User: The target is a response regulatory domain-containing protein from unclassified Candidatus Omnitrophota.

Target sequence: MRKKILIIDDDPDVSDLLTARLETFGYEIVSAQNGADGCTKVREVNPELIFLDVTFPGESGVEILKKLKSEMPTGVQKIPVIMLTSSEHLEKDCAAAGAAGYITKPFDLYQLKEILSKHVPAH

Starting binder: SPSSRLSRRGRRRRRFRRLARILIKDLEFLIADLKAQPDKDSPEAQWQISAARHLINRIGQLMPGDPEWRTIVREASELVFRVAAQ

Predicted starting complex, target first:
Amino acid sequence: MRKKILIIDDDPDVSDLLTARLETFGYEIVSAQNGADGCTKVREVNPELIFLDVTFPGESGVEILKKLKSEMPTGVQKIPVIMLTSSEHLEKDCAAAGAAGYITKPFDLYQLKEILSKHVPAH
Amino acid sequence: SPSSRLSRRGRRRRRFRRLARILIKDLEFLIADLKAQPDKDSPEAQWQISAARHLINRIGQLMPGDPEWRTIVREASELVFRVAAQ
Repeated sequence: MRKKILIIDDDPDVSDLLTARLETFGYEIVSAQNGADGCTKVREVNPELIFLDVTFPGESGVEILKKLKSEMPTGVQKIPVIMLTSSEHLEKDCAAAGAAGYITKPFDLYQLKEILSKHVPAH
Repeated sequence: SPSSRLSRRGRRRRRFRRLARILIKDLEFLIADLKAQPDKDSPEAQWQISAARHLINRIGQLMPGDPEWRTIVREASELVFRVAAQ
């Protein structure tokens, strides 16, 4: 059974690149383009890990993170969330909202492997 | 505002260029690694080098939202993974 990862990012080019890299590590990837779709998908698939973009048109990824950590079922609240940022200046805001980590765009393959080993249990 | 709309398109192009650049860099490292191997002149190594160069050229021509992007990132990621697994 393949472990599932959810990506919440409105940029399809980002989602495509991250999906391709994660699939080479053997994960099944589900994508959402906004917070509402993301919340729906997290309930449907119960992923092992969530990648969540900080910036969306008309909404904030940090606010979506807060919703995931406080307004969703307890099982969902425990899923680690890795924030996708374009700037390390947002690290403190992400951590304060309950992020398990962050990764800057563009994605470093080594950094992705470290995040996965830390947050997705091996078998 | 008109300047706000132009800024958004500009930011998407810059983000896309950064994504493309990291992928190109992975492929360039792959080529350098293959050329450093004793079997660099084998048919397999030469095909992998040629495939990587083709992908680099294609990535350099892409724009945000290009329908070929998904295929190209998958091919590039699989090629890099295949060689790294050896």

Expert: Every structure and binding effect discussed here is computed, and none is measured.

User: The starting binder is our template. On its first helix, L19 packs against target D13, V14, L17 and P106. On its third, R74 forms a salt bridge with target E23, and S77 touches target A20. Summarise the binding consequence of L to W at position 19, R to Y at 74 and S to F at 77.

Expert: Reduced binding is predicted, so the template stays. W19 leaves target D13 and reaches K105 and F107, Y74 trades the salt bridge for a hydrogen bond, and F77 meets target L17, R21 and L109. Binder V73 loses target D16 and A20, suggesting that the bulky rings disturb the fit.

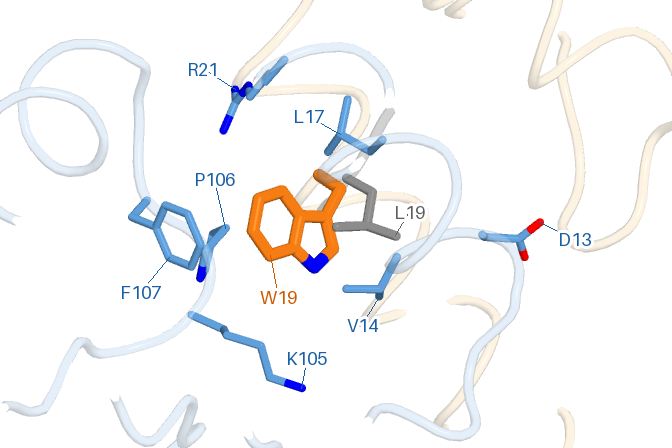
L to W at position 19 near target V14, L17 and P106, with the old side chain gray, the new one orange and target residues blue. These views use one predicted model apiece and draw its polar contacts as dashes; the text follows the consensus of the predictions, so the two can differ.

User: Binder S4, on the first helix, has no steady target contact. Does S to A at position 4 give tighter binding than the template?

Expert: No, predicted binding is essentially unchanged, and the substitution is not kept. A4 also stays clear of the target.

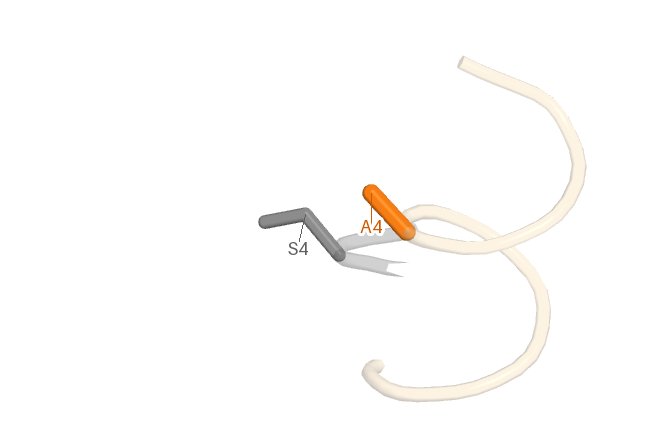
S to A at position 4, with no target residue close enough to draw.

User: Beyond L19's contacts, third-helix R70 forms a salt bridge with target D16, and V73 packs on target D16, L17 and A20. Would a variant with L to I at position 19, R to I at 70 and V to M at 73 improve on the template?

Expert: No, it is a large predicted setback, with no reliable bound arrangement. Isoleucine cannot form that salt bridge and branches closer to the backbone than leucine, though the individual effects cannot be separated.

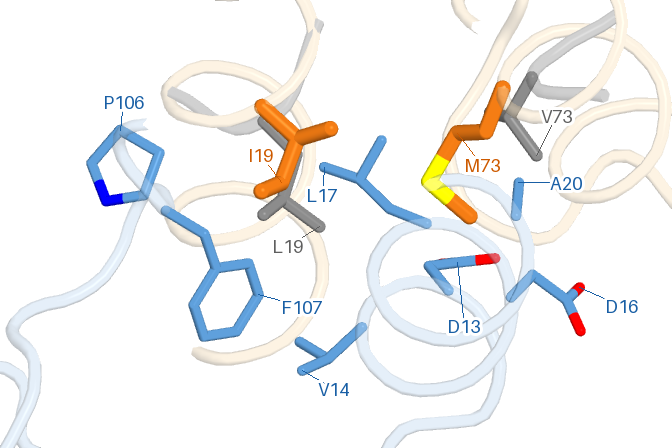
L to I at position 19 and V to M at 73, overlaid on the template's pose near target V14, L17 and A20.

User: On the first helix, R18 and L19 both touch target P106, and D26 pairs with target R21. Suppose we had R to M at position 18, L to S at 19 and D to Q at 26. Would this be a poorer binder?

Expert: Yes, a far poorer one in the prediction, which finds no convincing placement. Serine probably leaves target V14 and L17 poorly covered, and glutamine lacks the charge that complements R21.

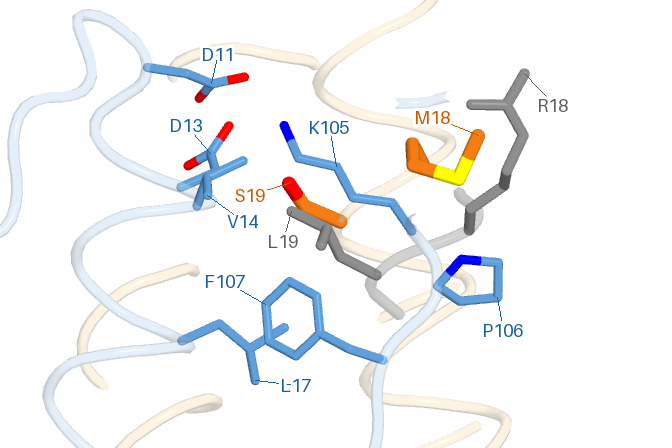
L to S at position 19 and R to M at 18, near target V14, L17 and P106.

User: I only have budget for improvements. First-helix R12 forms a salt bridge with target D13, which F16 and L19 also touch. Does R to Y at position 12, with F to W at 16 and L to F at 19, qualify?

Expert: It doesn't; predicted binding falls sharply and the docking is uncertain. A favorable charge is gone, and the larger rings may crowd target D13.

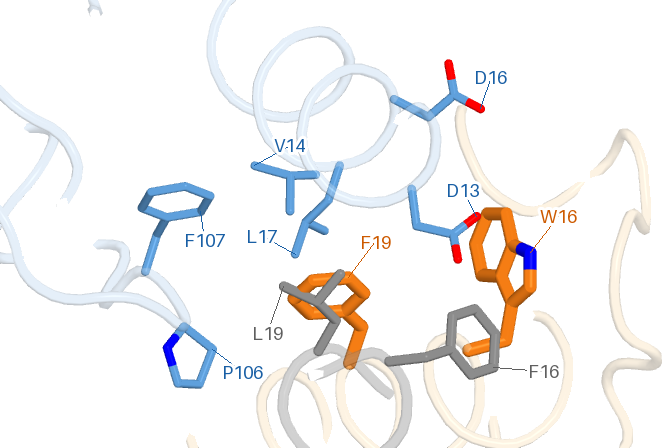
L to F at position 19 and F to W at 16, near target D13, V14 and L17.

User: On the third helix, W69 hydrogen-bonds to the backbone of target D13, R70 pairs with target D16, and F81 rests on target T24. With W to Y at position 69, R to D at 70 and F to D at 81, would the complex be more or less stable?

Expert: Much less stable, by the prediction, and no trustworthy pose emerges. D70 would probably repel target D16, and tyrosine may not reproduce tryptophan's hydrogen bond.

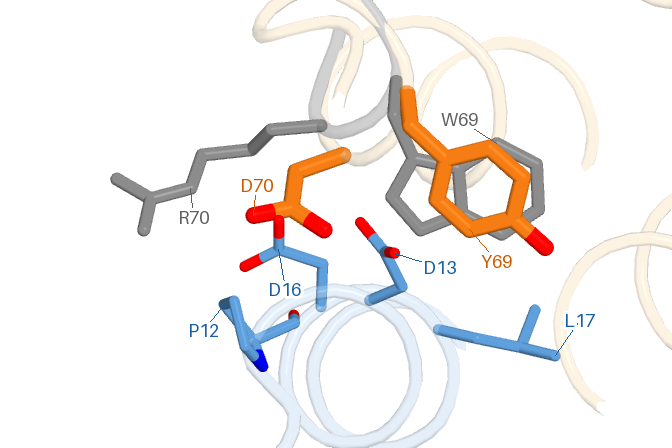
W to Y at position 69 and R to D at 70, overlaid on the template's pose near target D13 and D16.

User: Binder D26 pairs with target R21, S77 touches target A20, and third-helix A84 has no steady contact. Summarise the effect of D to E at position 26, S to A at 77 and A to M at 84.

Expert: Enhanced binding is predicted, and this variant becomes the template. E26 keeps the salt bridge and adds a hydrogen bond to the backbone of target L109. A77 still meets target A20, while M84 makes no steady contact in this model. Glutamate's reach and alanine's small, helix-favoring side chain may both help.

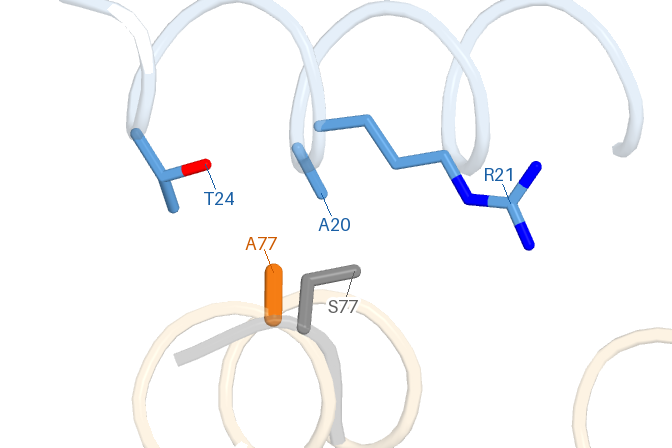
S to A at position 77, near target A20, R21 and T24.

User: Binder F16 packs on target D13, R18 grazes target P106, and F81 lies on target T24. Does F to N at position 16, with R to Y at 18 and F to V at 81, bind more tightly?

Expert: No; predicted binding is weaker. The binder docks differently, and none of the new residues holds a steady contact. Lost aromatic packing may contribute, but the shift obscures the cause.

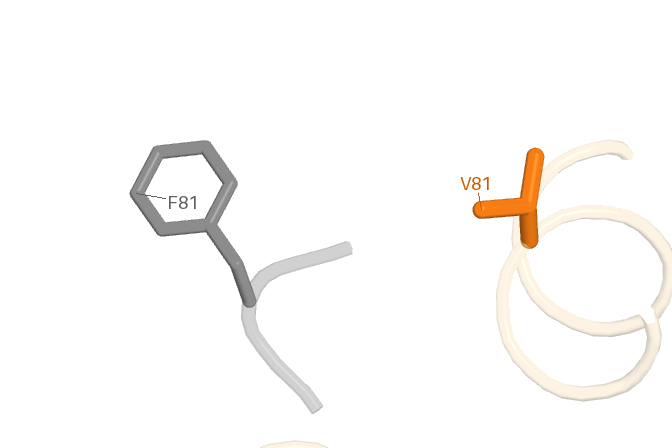
F to V at position 81, with the template overlaid on the variant's pose and no target residue close enough to draw.

User: First-helix L23 only brushes target L17 and R21, while R18 and F81 sit as before. Would swapping in R to M at position 18, L to F at 23 and F to W at 81 improve our hit?

Expert: No, the model indicates a major setback. Yet M18 packs on target P106, F23 on L17 and R21, and W81 on T24 and F25. These fuller contacts do not explain the loss.

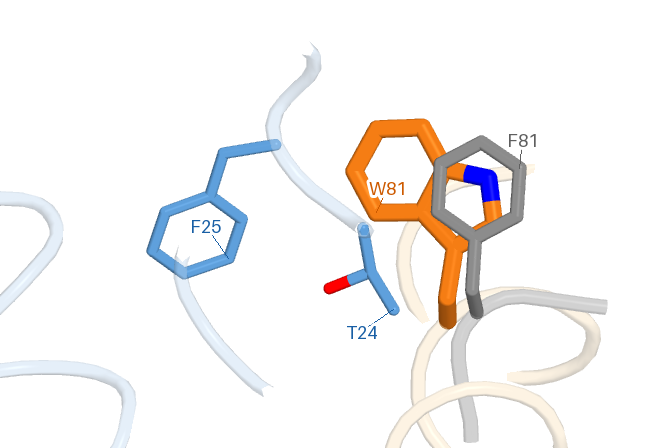
F to W at position 81, beside target T24 and F25.

User: Like R18 and L23, third-helix E78 makes only slight contact, in its case with target T24. Suppose we had R to V at position 18, L to M at 23 and E to M at 78. Would binding be poorer?

Expert: No, it is predicted to be about as good, and the template stays. V18 loses contact, M23 packs on target L17, and M78 grazes target T24. These edge positions seem to tolerate some change.

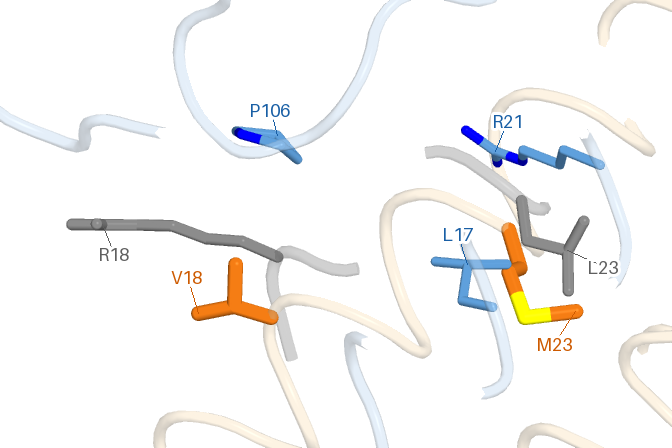
L to M at position 23 and R to V at 18, near target L17, R21 and P106.

User: First-helix I22 packs on target P106, loop residue M63 has no steady contact, and V73 meets target D16, L17 and A20. Does I to D at position 22, with M to E at 63 and V to L at 73, earn a place in my budget?

Expert: It does; predicted binding goes up, making this the new template. D22 still touches target P106, E63 remains off the interface, and L73 packs on target D16 and L17. Leucine may fit better and favors helices more than valine, but the contacts do not single out a cause.

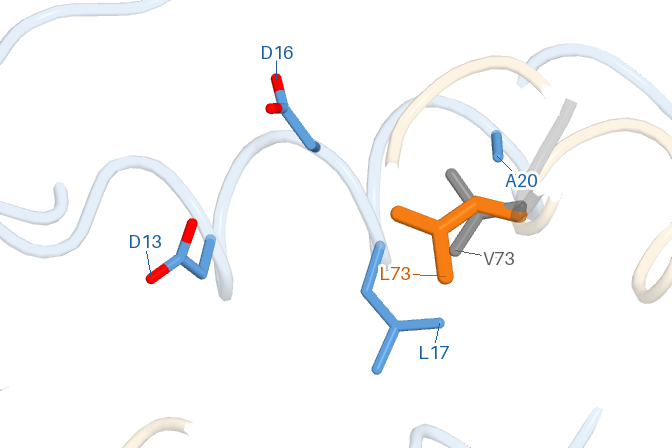
V to L at position 73, near target D16, L17 and A20.

User: Binder F16 touches target D13, R70 pairs with target D16, and F81 now covers target T24 and F25. How would F to M at position 16, R to E at 70 and F to L at 81 affect the complex's stability?

Expert: It is predicted to be far less stable, with no dependable binding arrangement. Placing an acid opposite target D16 is a likely contributor.

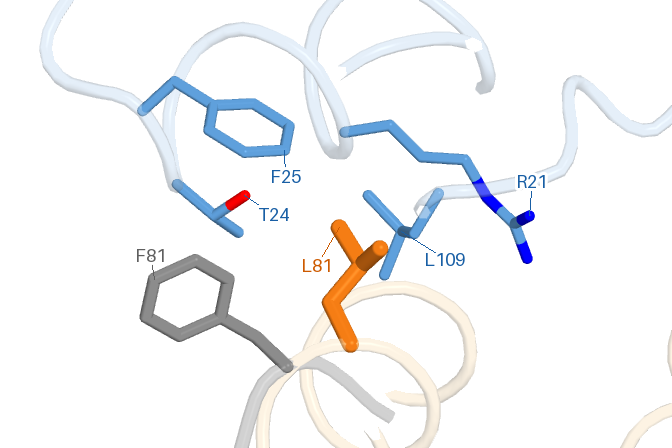
F to L at position 81, overlaid on the template's pose near target T24, F25 and L109.

User: Third-helix V80 packs on target L109. Summarise the consequence of V to L at position 80.

Expert: Predicted binding is enhanced, and L80 joins the template. The gain belongs to this substitution alone, although L80 only brushes target R21 and L109. Direct contact hardly explains it; leucine may steady the helix or help position its neighbors.

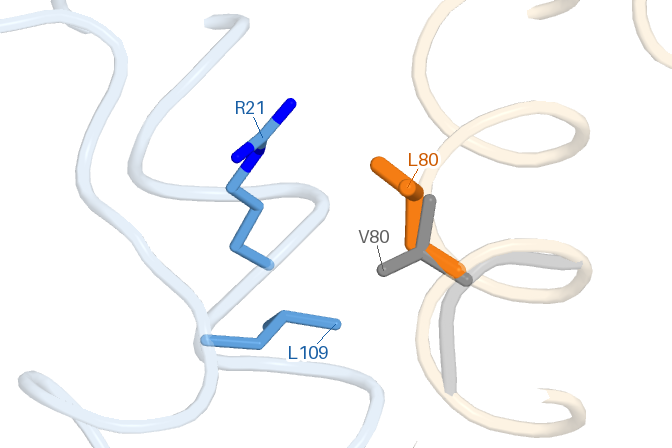
V to L at position 80, near target R21 and L109.

User: Binder L23 grazes target R21, R70 pairs with target D16, and F81 packs on target T24, F25 and L109. Does L to G at position 23, with R to D at 70 and F to M at 81, bind more tightly?

Expert: No; modelled binding is much weaker, and the binder cannot be placed with confidence. Glycine may loosen the first helix, while D70 again sets like charges together.

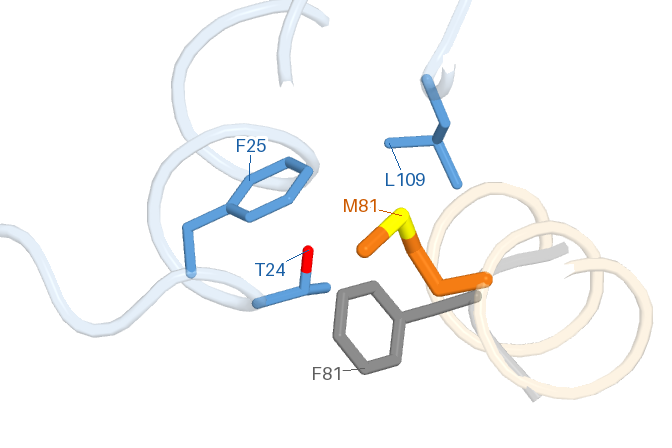
F to M at position 81, overlaid on the template's pose near target T24, F25 and L109.

User: With F81 on that same patch, would F to S at position 81 alone improve our hit?

Expert: No, it is predicted to be a lateral change, so F81 stays. S81 touches only target T24. The ring thus appears dispensable in this template, which suggests that accompanying substitutions mattered in the earlier losses involving this position.

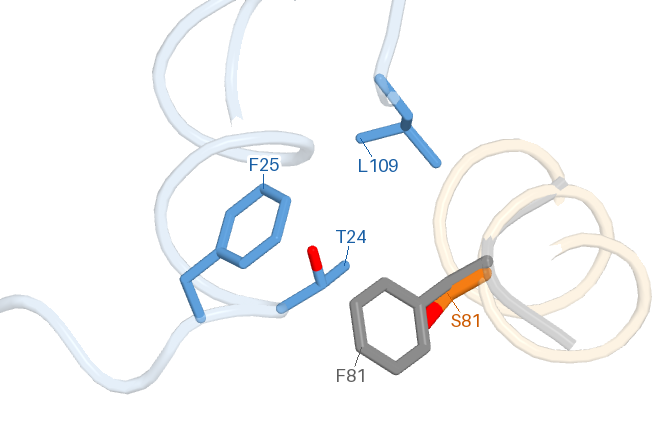
F to S at position 81, near target T24, F25 and L109.

User: Binder R12 pairs with target D13, F81 keeps its patch, and M84 now packs on target F25, L109, Y110 and K113. Suppose we had R to Y at position 12, F to Y at 81 and M to E at 84. Would this be a poorer binder?

Expert: Yes, a much poorer one is predicted. Y12 replaces the salt bridge with a hydrogen bond, Y81 loses target L109, and E84 merely skims target L109 and Y110. Lost charge pairing and an acid on a largely nonpolar patch are plausible causes.

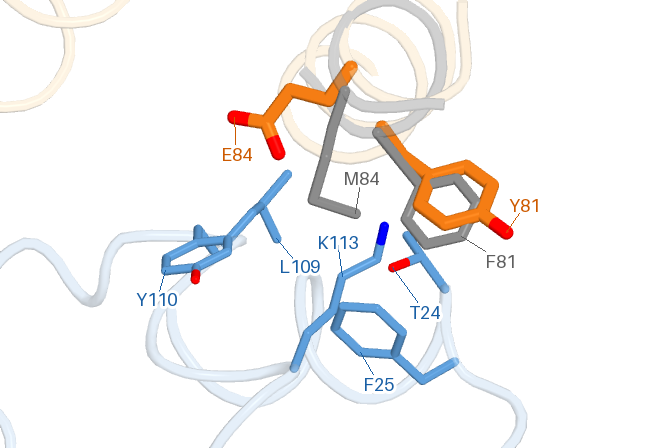
M to E at position 84 and F to Y at 81, near target F25, L109, Y110 and K113.

User: Binder E26 pairs with target R21 but lies near the like-charged D108. L73 packs on target D16 and L17, and A77 on target A20 and R21. Does E to R at position 26, with L to A at 73 and A to I at 77, qualify for my budget?

Expert: It doesn't; predicted binding drops steeply. R26 faces the positive target R21, A73 scarcely reaches target L17 and A20, and I77 extends to target T24. Binder W69 and M84 also lose some packing. Repulsion and a displaced third helix probably contribute.

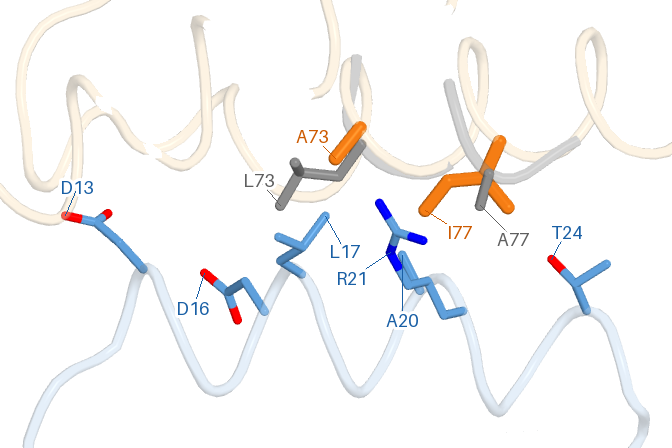
A to I at position 77 and L to A at 73, near target L17, A20, R21 and T24.

User: Which design comes out best, and what does this target want?

Expert: The best carries D22, E26, E63, L73, A77, L80 and M84. It is predicted to bind far better than the start, with a confidently modelled interface.

Its sequence: SPSSRLSRRGRRRRRFRRLARDLIKELEFLIADLKAQPDKDSPEAQWQISAARHLINRIGQLEPGDPEWRTILREAAELLFRVMAQ

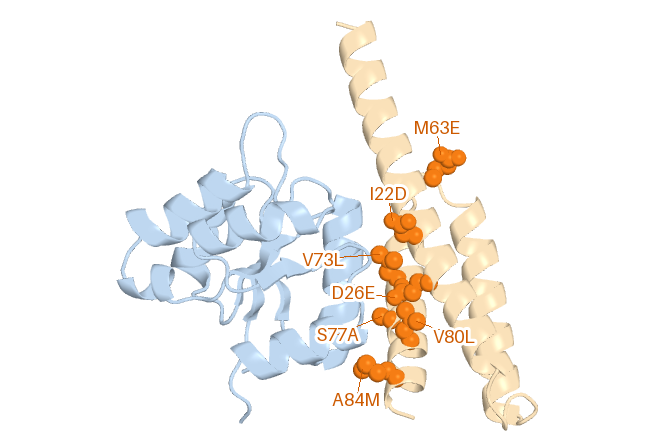
The final complex, with the target pale blue, the binder pale orange and side chains that differ from the start as orange spheres.

The predictions favor complementary charges around a nonpolar center. Binder R12, R15 and R70 meet the target's acidic D10, D11, D13 and D16, while an acid at position 26 pairs with target R21. Binder F16 and W69 pack on target D13, and W69 hydrogen-bonds to its backbone.

At the center, they favor leucine at binder positions 19 and 73 over target L17, and a small residue at 77 facing target A20. Further along, they favor leucine at 80 and methionine at 84, the latter covering target F25, L109 and Y110. Position 81 tolerates serine.

They disfavor acids at binder positions 70 and 84, a positive charge at 26, bulk at 77, and replacing R12 or L19. Those cautions are inferences from variants with several substitutions; only L80 has a predicted gain shown in isolation.